# Nanobody substitutions against a VOC family protein

A tryptophan one residue from the end of the chain was the most distinctive feature of the site, lying beside an arginine, a terminal tyrosine and several acidic loop residues. The target was a VOC family protein from the Terrabacteria group, possibly a single domain of it, and the binder was a nanobody. All structures and binding outcomes here were computed, not measured.

Target sequence: MTIVHGVVFDCADAAALAAFWKDALGWEYRTRRPEEGWVSLQPPGGPAAGFISFGAVPEGKVVKNRVHLDIRPSEGVAWEEERARLEALGATTLQHFEDAHDIMADPEGNEFCLLNPRWY

Starting nanobody: QVQLQESGGGLVQSGGSLRLSCAASRNDVIFYAMGWYRQAPGNQRELVASINSRGRTDYVDSVKGRFTISRDIAENTVYLQMNSLNPEDTAVYYCKGLFAPSDKSKTYWGKGTQVTVSS

Numbering runs sequentially along each chain and follows no antibody scheme. Each variant was compared with the parent sequence, meaning the best design up to that point.

In the starting model, binder A33, N52, K96 and L98 packed around target W119, and binder S53 hydrogen-bonded to its backbone. Binder R56 and K96 formed salt bridges with target E75 and D99, respectively.

## D58E+T107L

With D58E+T107L, affinity for the target was predicted to increase. In CDR2, D58 had made no steady contact, whereas glutamate, one methylene longer, formed a salt bridge with target R118. In CDR3, T107 had hydrogen-bonded to target E98; leucine gave up that bond and packed against target E98, D99, A100 and W119. Either the added reach or the added nonpolar surface could have helped. Both substitutions entered the parent sequence.

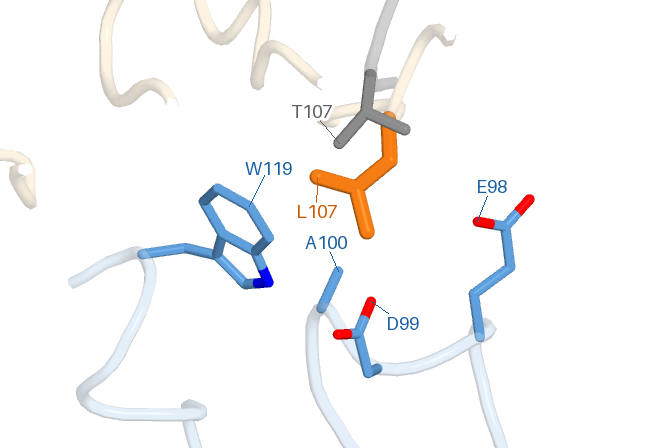
T107L beside target E98, D99, A100 and W119, with the old side chain gray, the new one orange and target residues blue. Here and below, any dashes link polar atoms that lie close in one sampled model; only those that persist from model to model count as bonds in the text.

## R54L+S105R

R54L+S105R was a predicted loss for binding. Binder R54, despite lying near the like charge of target R72, had packed against R72 and Y120 and hydrogen-bonded to the Y120 backbone. Leucine only grazed them. At binder position 105, arginine traded a hydrogen bond to target Y120 for a salt bridge with D70, while binder L107 slipped off target E98. The new charge pair may not have covered these losses.

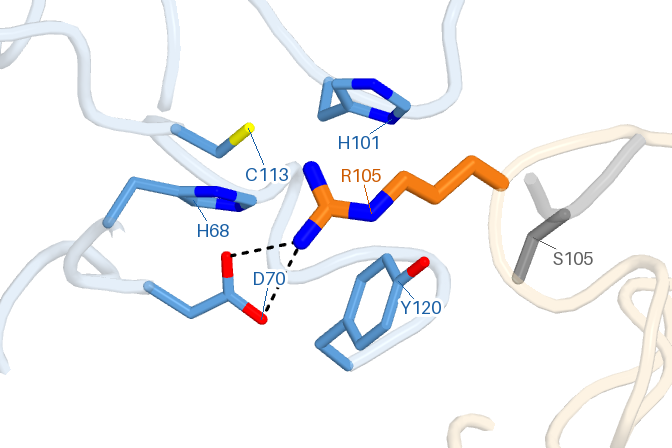
S105R with target H68, D70, H101, C113 and Y120.

## Y32F+G35F+S53R+S105T

Once Y32F+G35F+S53R+S105T was introduced, the nanobody was predicted to bind far more loosely, and it could not be placed reliably on the target. Binder G35 had sat at the edge of target W119, and S53 had hydrogen-bonded to that residue's backbone. Large side chains at either position may have crowded the tryptophan. Y32 had offered no steady contact, and S105 a hydrogen bond to target Y120.

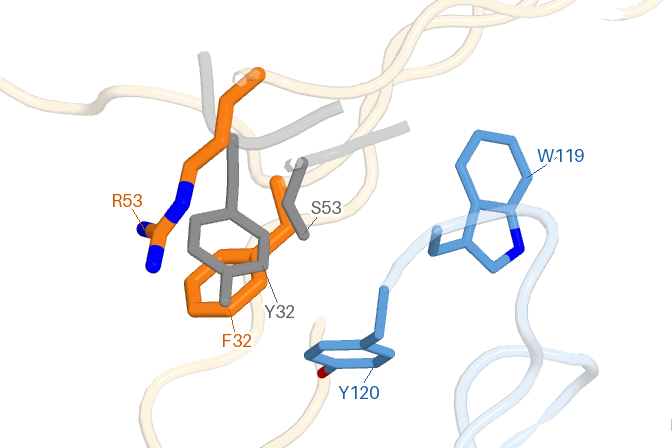
S53R and Y32F near target W119 and Y120, with the variant laid onto the earlier design's pose.

## Y32F+L107V

Y32F+L107V was set against the parent sequence, and its predicted binding was inferior. Binder F32 gained packing on target Y120, but the shorter valine at 107 reached only target F97 and E98, leaving D99, A100 and W119. Binder S105 also lost its hydrogen bond to Y120. Although binder L47 and S50 picked up contact with W119, the result suggested that leucine's reach was useful.

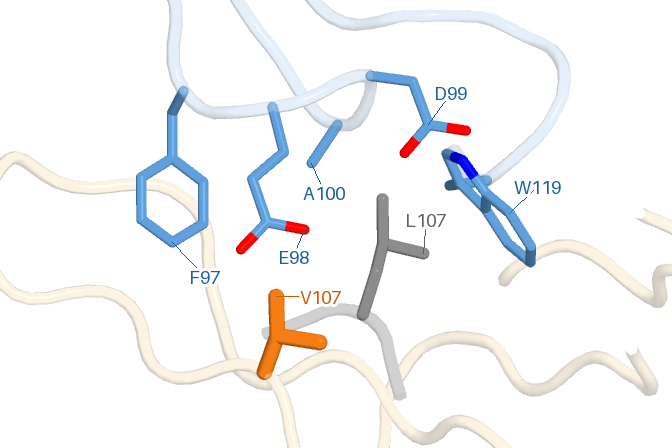
L107V against target F97, E98, D99, A100 and W119.

## Y32Q+R54T+L98I+L107I

In the Y32Q+R54T+L98I+L107I variant, the modelled interaction was greatly weakened. Isoleucine branches closer to the backbone than leucine, and the two swaps shifted the packing: binder I98 kept target W119 but exchanged Y120 for A100, and I107 lost target D99 and W119. Binder T54 made no steady contact, Q32 only brushed target Y120, and N52 lost its hydrogen bond to the target P117 backbone. The grip on the target's tail appeared to loosen at several points.

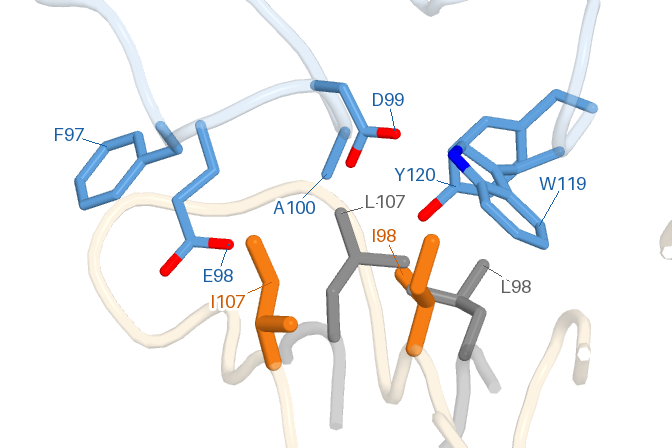
L107I and L98I with target F97 to A100, W119 and Y120.

## A33S+S53R+L98Y+L107A

With A33S+S53R+L98Y+L107A, affinity was expected to fall sharply, and no dependable complex emerged. All four original binder residues had touched target W119. Tyrosine and arginine added bulk around it, alanine removed most of the leucine at 107, and serine made position 33 polar. Their individual effects could not be separated.

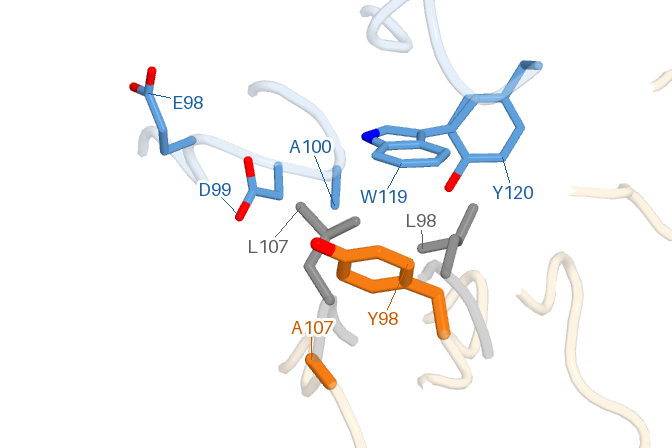
L98Y and L107A with target E98, D99, A100, W119 and Y120.

## K104P+K106R

K104P+K106R came out as a loss for predicted binding. Neither binder lysine had held a steady contact; P104 only skimmed target H101, and R106 stayed unengaged. Binder Y37 gained a hydrogen bond to target D99, but S105 lost its bond to target Y120 and L107 its packing on E98. Proline restricts the backbone and may have displaced its CDR3 neighbours.

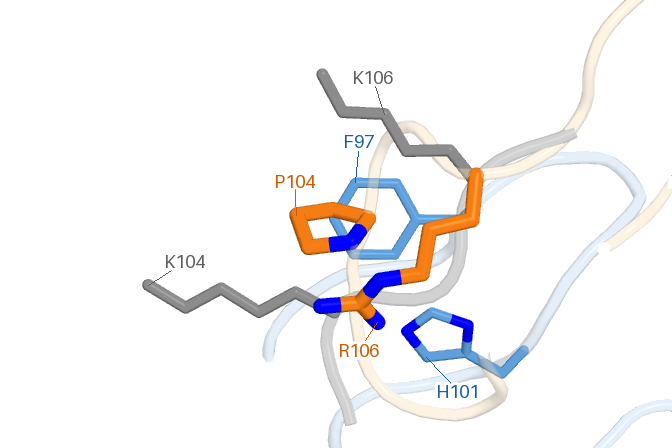
K104P and K106R near target F97 and H101, with the old binder laid onto the new pose.

## R56K+E58L+L98W+L107I

Once it carried R56K+E58L+L98W+L107I, the nanobody bound far more loosely in the prediction, with no trustworthy binding geometry. Leucine at 58 could not retain the salt bridge to target R118, and both CDR3 leucines that had packed on target W119 changed shape. Binder R56 had only lightly contacted target E75 in the parent sequence, so the conservative lysine seemed a less likely cause.

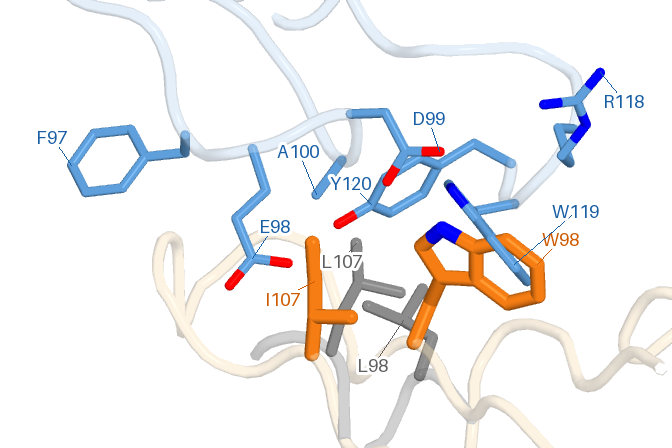
L98W and L107I near target F97 to A100 and R118 to Y120, with the variant laid onto the earlier design's pose.

## Y32K+G35Y

Compared with the parent sequence, Y32K+G35Y was far inferior in predicted binding, and its placement was uncertain. Binder Y32 had made no steady contact, whereas G35 bordered target W119. As with the earlier phenylalanine, an aromatic ring in place of glycine may have taken space needed by the tryptophan or by the nanobody's own fold.

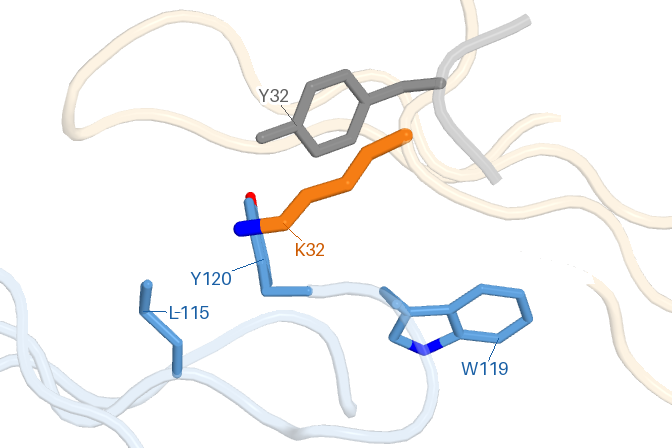
Y32K near target L115, W119 and Y120, with the variant laid onto the earlier design's pose.

## Y32E+A33S+R56K+S105D

In the Y32E+A33S+R56K+S105D variant, the computed interaction was weakened. Binder S33 kept its packing on target W119 and added a hydrogen bond to its backbone, and K56 formed a salt bridge with target E75. However, D105 lost the hydrogen bond to target Y120 and merely brushed F97, while E32 scarcely reached Y120. Two added carboxylates may have been unwelcome at a site already rich in acids.

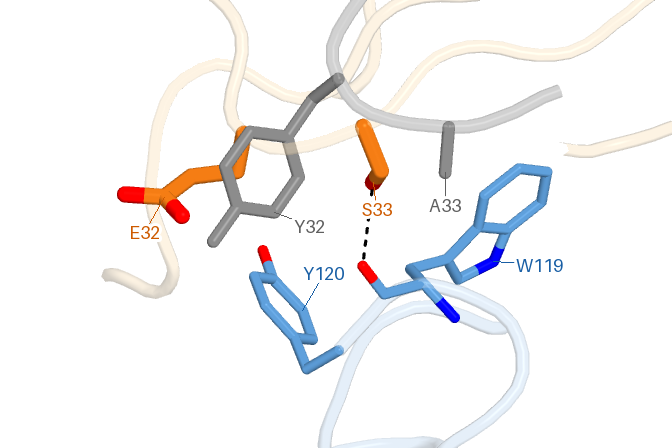
A33S and Y32E beside target W119 and Y120.

## Y32F+R54K+L98I+L107F

With Y32F+R54K+L98I+L107F, predicted affinity dropped steeply, leaving no credible pose. Binder R54 and L98 had both packed on target Y120, and L98 and L107 on W119. Lysine kept the charge at 54 and the other substitutions were hydrophobic, so preserving the general chemistry was apparently insufficient where shape also mattered.

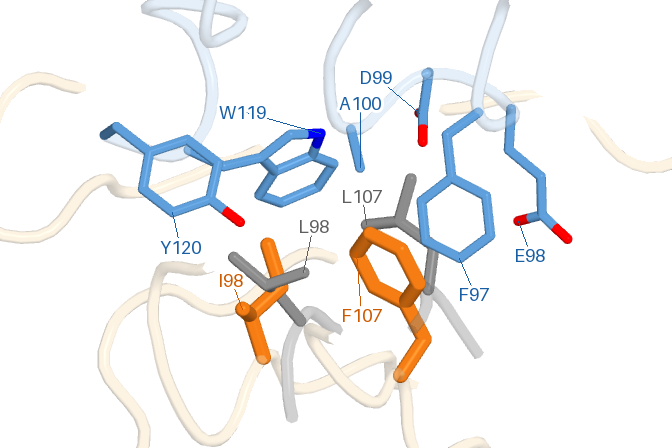
L107F and L98I with target F97 to A100, W119 and Y120.

## Y32R+M34G+I51L+S105A

Y32R+M34G+I51L+S105A was a predicted gain for binding. Alanine at binder position 105 replaced the hydrogen bond to target Y120 with packing on F97. Its neighbour K104 now formed a salt bridge with target D70 and packed on Y120, and binder S50 met target R118, although L107 left target E98.

Binder R32 made no steady contact, and positions 34 and 51 remained marginal to target W119 and R118, respectively. The benefit may therefore have been indirect, through repositioned neighbours. All four substitutions were carried forward.

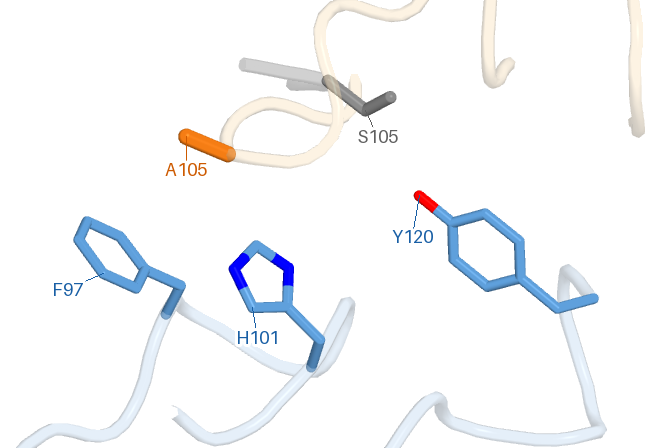
S105A near target F97, H101 and Y120.

## R32L+S50I+A105R+K106R

Once R32L+S50I+A105R+K106R was introduced, the nanobody was predicted to bind more tightly. Binder S50 had packed only on target R118; the larger, nonpolar isoleucine covered W119 as well. Binder R105 took over the salt bridge to target D70 from K104 and packed on Y120, uses that suited arginine's charged tip and long stem. Positions 32 and 106 made no steady contact.

R105 had also reached D70 in the unsuccessful R54L+S105R variant, so that bridge alone did not ensure a gain. This variant became the parent sequence.

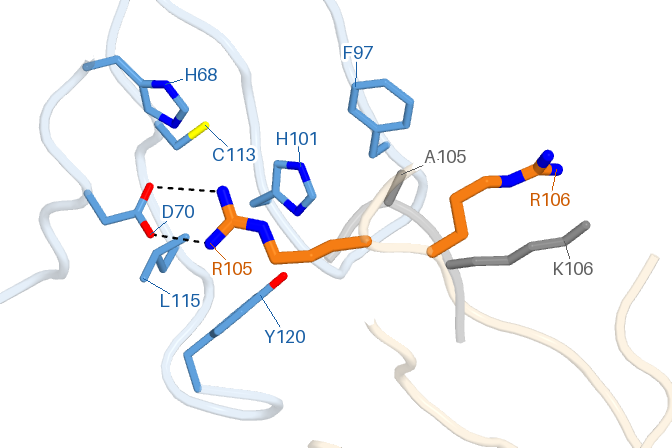
A105R and K106R with target residues including D70, F97, H101 and Y120.

## I50S+R54L+P101H+K104E

Set against the new parent sequence, I50S+R54L+P101H+K104E showed inferior predicted binding. Returning binder position 50 to serine removed its packing on target W119 and most of its contact with R118. Binder L54 still packed on target Y120 but lost R72 and the backbone hydrogen bond. Binder positions 101 and 104 had no steady contact before or after. Lost packing at 50 was a plausible cause, as was the charge reversal at 104.

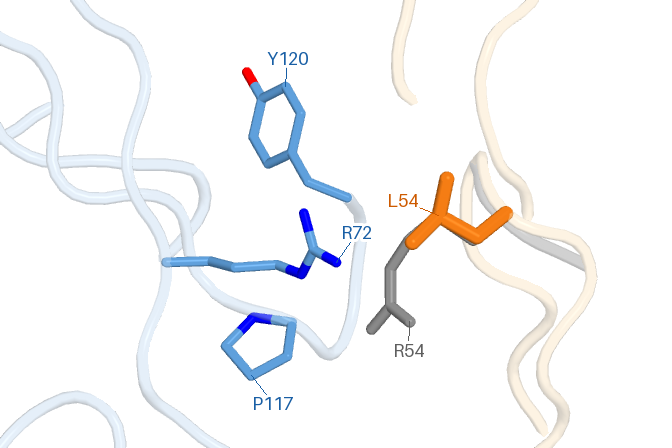
R54L beside target R72, P117 and Y120.

## F31I+R54L+F99V+P101F

In the F31I+R54L+F99V+P101F variant, the predicted interaction was essentially preserved. Binder positions 31, 99 and 101 stayed without steady contacts, and L54 again kept only its packing on target Y120. Relief of the repulsion with target R72 may have offset the lost hydrogen bond. This made R54L alone a doubtful explanation for the earlier losses. The parent sequence was retained.

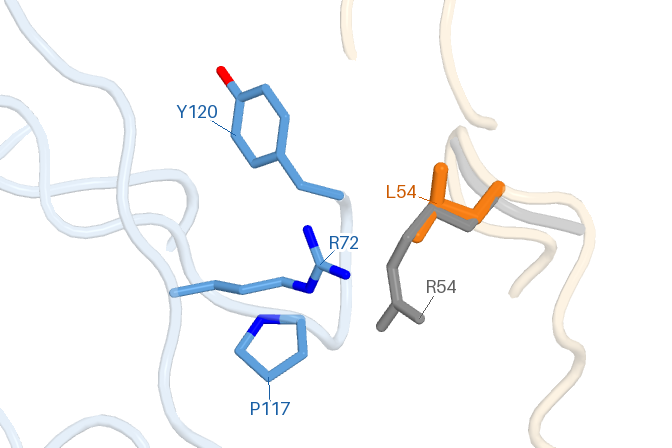
R54L with target R72, P117 and Y120.

## A33W+G35I+N52L+L98W

With A33W+G35I+N52L+L98W, affinity was expected to decrease greatly, and the model found no reliable docking. Three of the substitutions enlarged binder residues bordering target W119, probably overfilling the space around it. Leucine at 52 also lacked the amide of asparagine, the residue that had hydrogen-bonded to the target P117 backbone and packed on W119 and Y120.

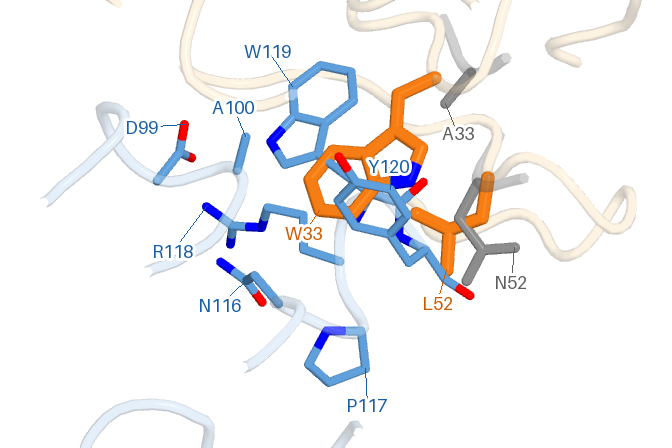
N52L and A33W near target D99, A100 and N116 to Y120, with the variant laid onto the earlier design's pose.

## I50L+R54G+L98P+L107W

I50L+R54G+L98P+L107W was a large predicted loss for binding, with the complex left unresolved. Binder I50, L98 and L107 had all packed on target W119, and R54 on Y120. The variant reshaped all of these contacts at once, and proline may also have distorted the base of CDR3.

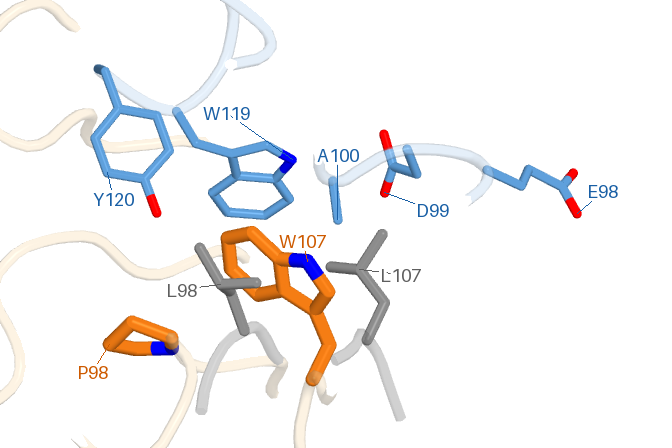
L107W and L98P with target E98, D99, A100, W119 and Y120.

## K96Y+R105W

Once K96Y+R105W was in place, the nanobody was predicted to bind far more loosely and had no convincing pose. Binder K96 had paired with target D99 while packing on W119, and R105 with target D70 while packing on Y120. Aromatic rings could supply packing surface but neither salt bridge, and may have been too wide.

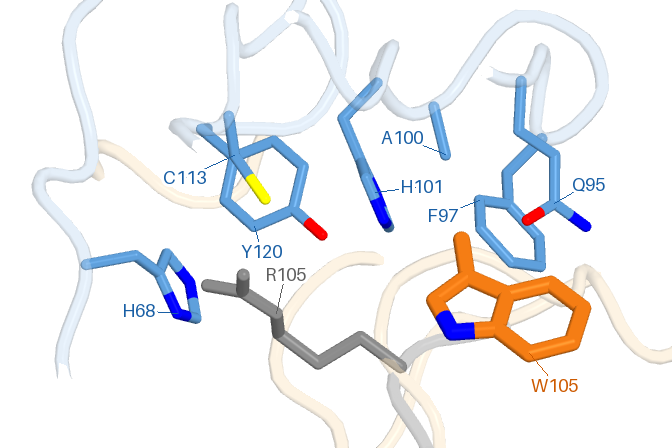
R105W near target residues including H68, F97, H101 and Y120, with the variant laid onto the earlier design's pose.

## The resulting design

The best design was the R32L+S50I+A105R+K106R variant. Relative to the start it carried Y32L+M34G+S50I+I51L+D58E+S105R+K106R+T107L, and its predicted binding was far better, with a confidently modelled interface.

Final nanobody: QVQLQESGGGLVQSGGSLRLSCAASRNDVIFLAGGWYRQAPGNQRELVAILNSRGRTEYVDSVKGRFTISRDIAENTVYLQMNSLNPEDTAVYYCKGLFAPSDKRRLYWGKGTQVTVSS

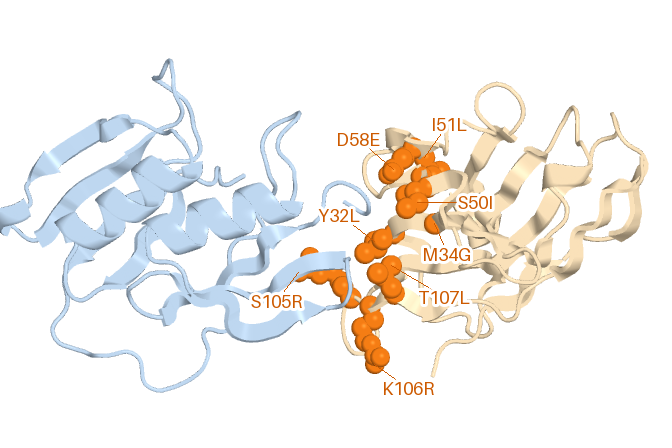
The final complex, with the target pale blue, the binder pale orange and side chains that differ from the start shown as orange spheres.

## What the predictions favored

The predictions favored a close-fitting, largely aliphatic pocket for target W119, built from binder A33, I50, L98, L107 and the stem of K96. Binder N52 and S53 held the backbone of the target's tail with hydrogen bonds. Around this core they favored long, complementary charged side chains: binder E58 for target R118, K96 for D99, R105 for D70 and R56 for E75. Binder R54 contacted target Y120, though leucine was tolerated there in one combination, and position 32 accepted very different side chains.

They disfavored added bulk at binder positions 33, 35 and 53, replacement of either leucine at 98 and 107, and aromatic rings in place of the K96 and R105 pair. Variants that added acids at 32, 104 or 105 also fared worse. Because every variant combined substitutions, these preferences were inferences, best supported by the repeated losses on changing G35, L98 or L107.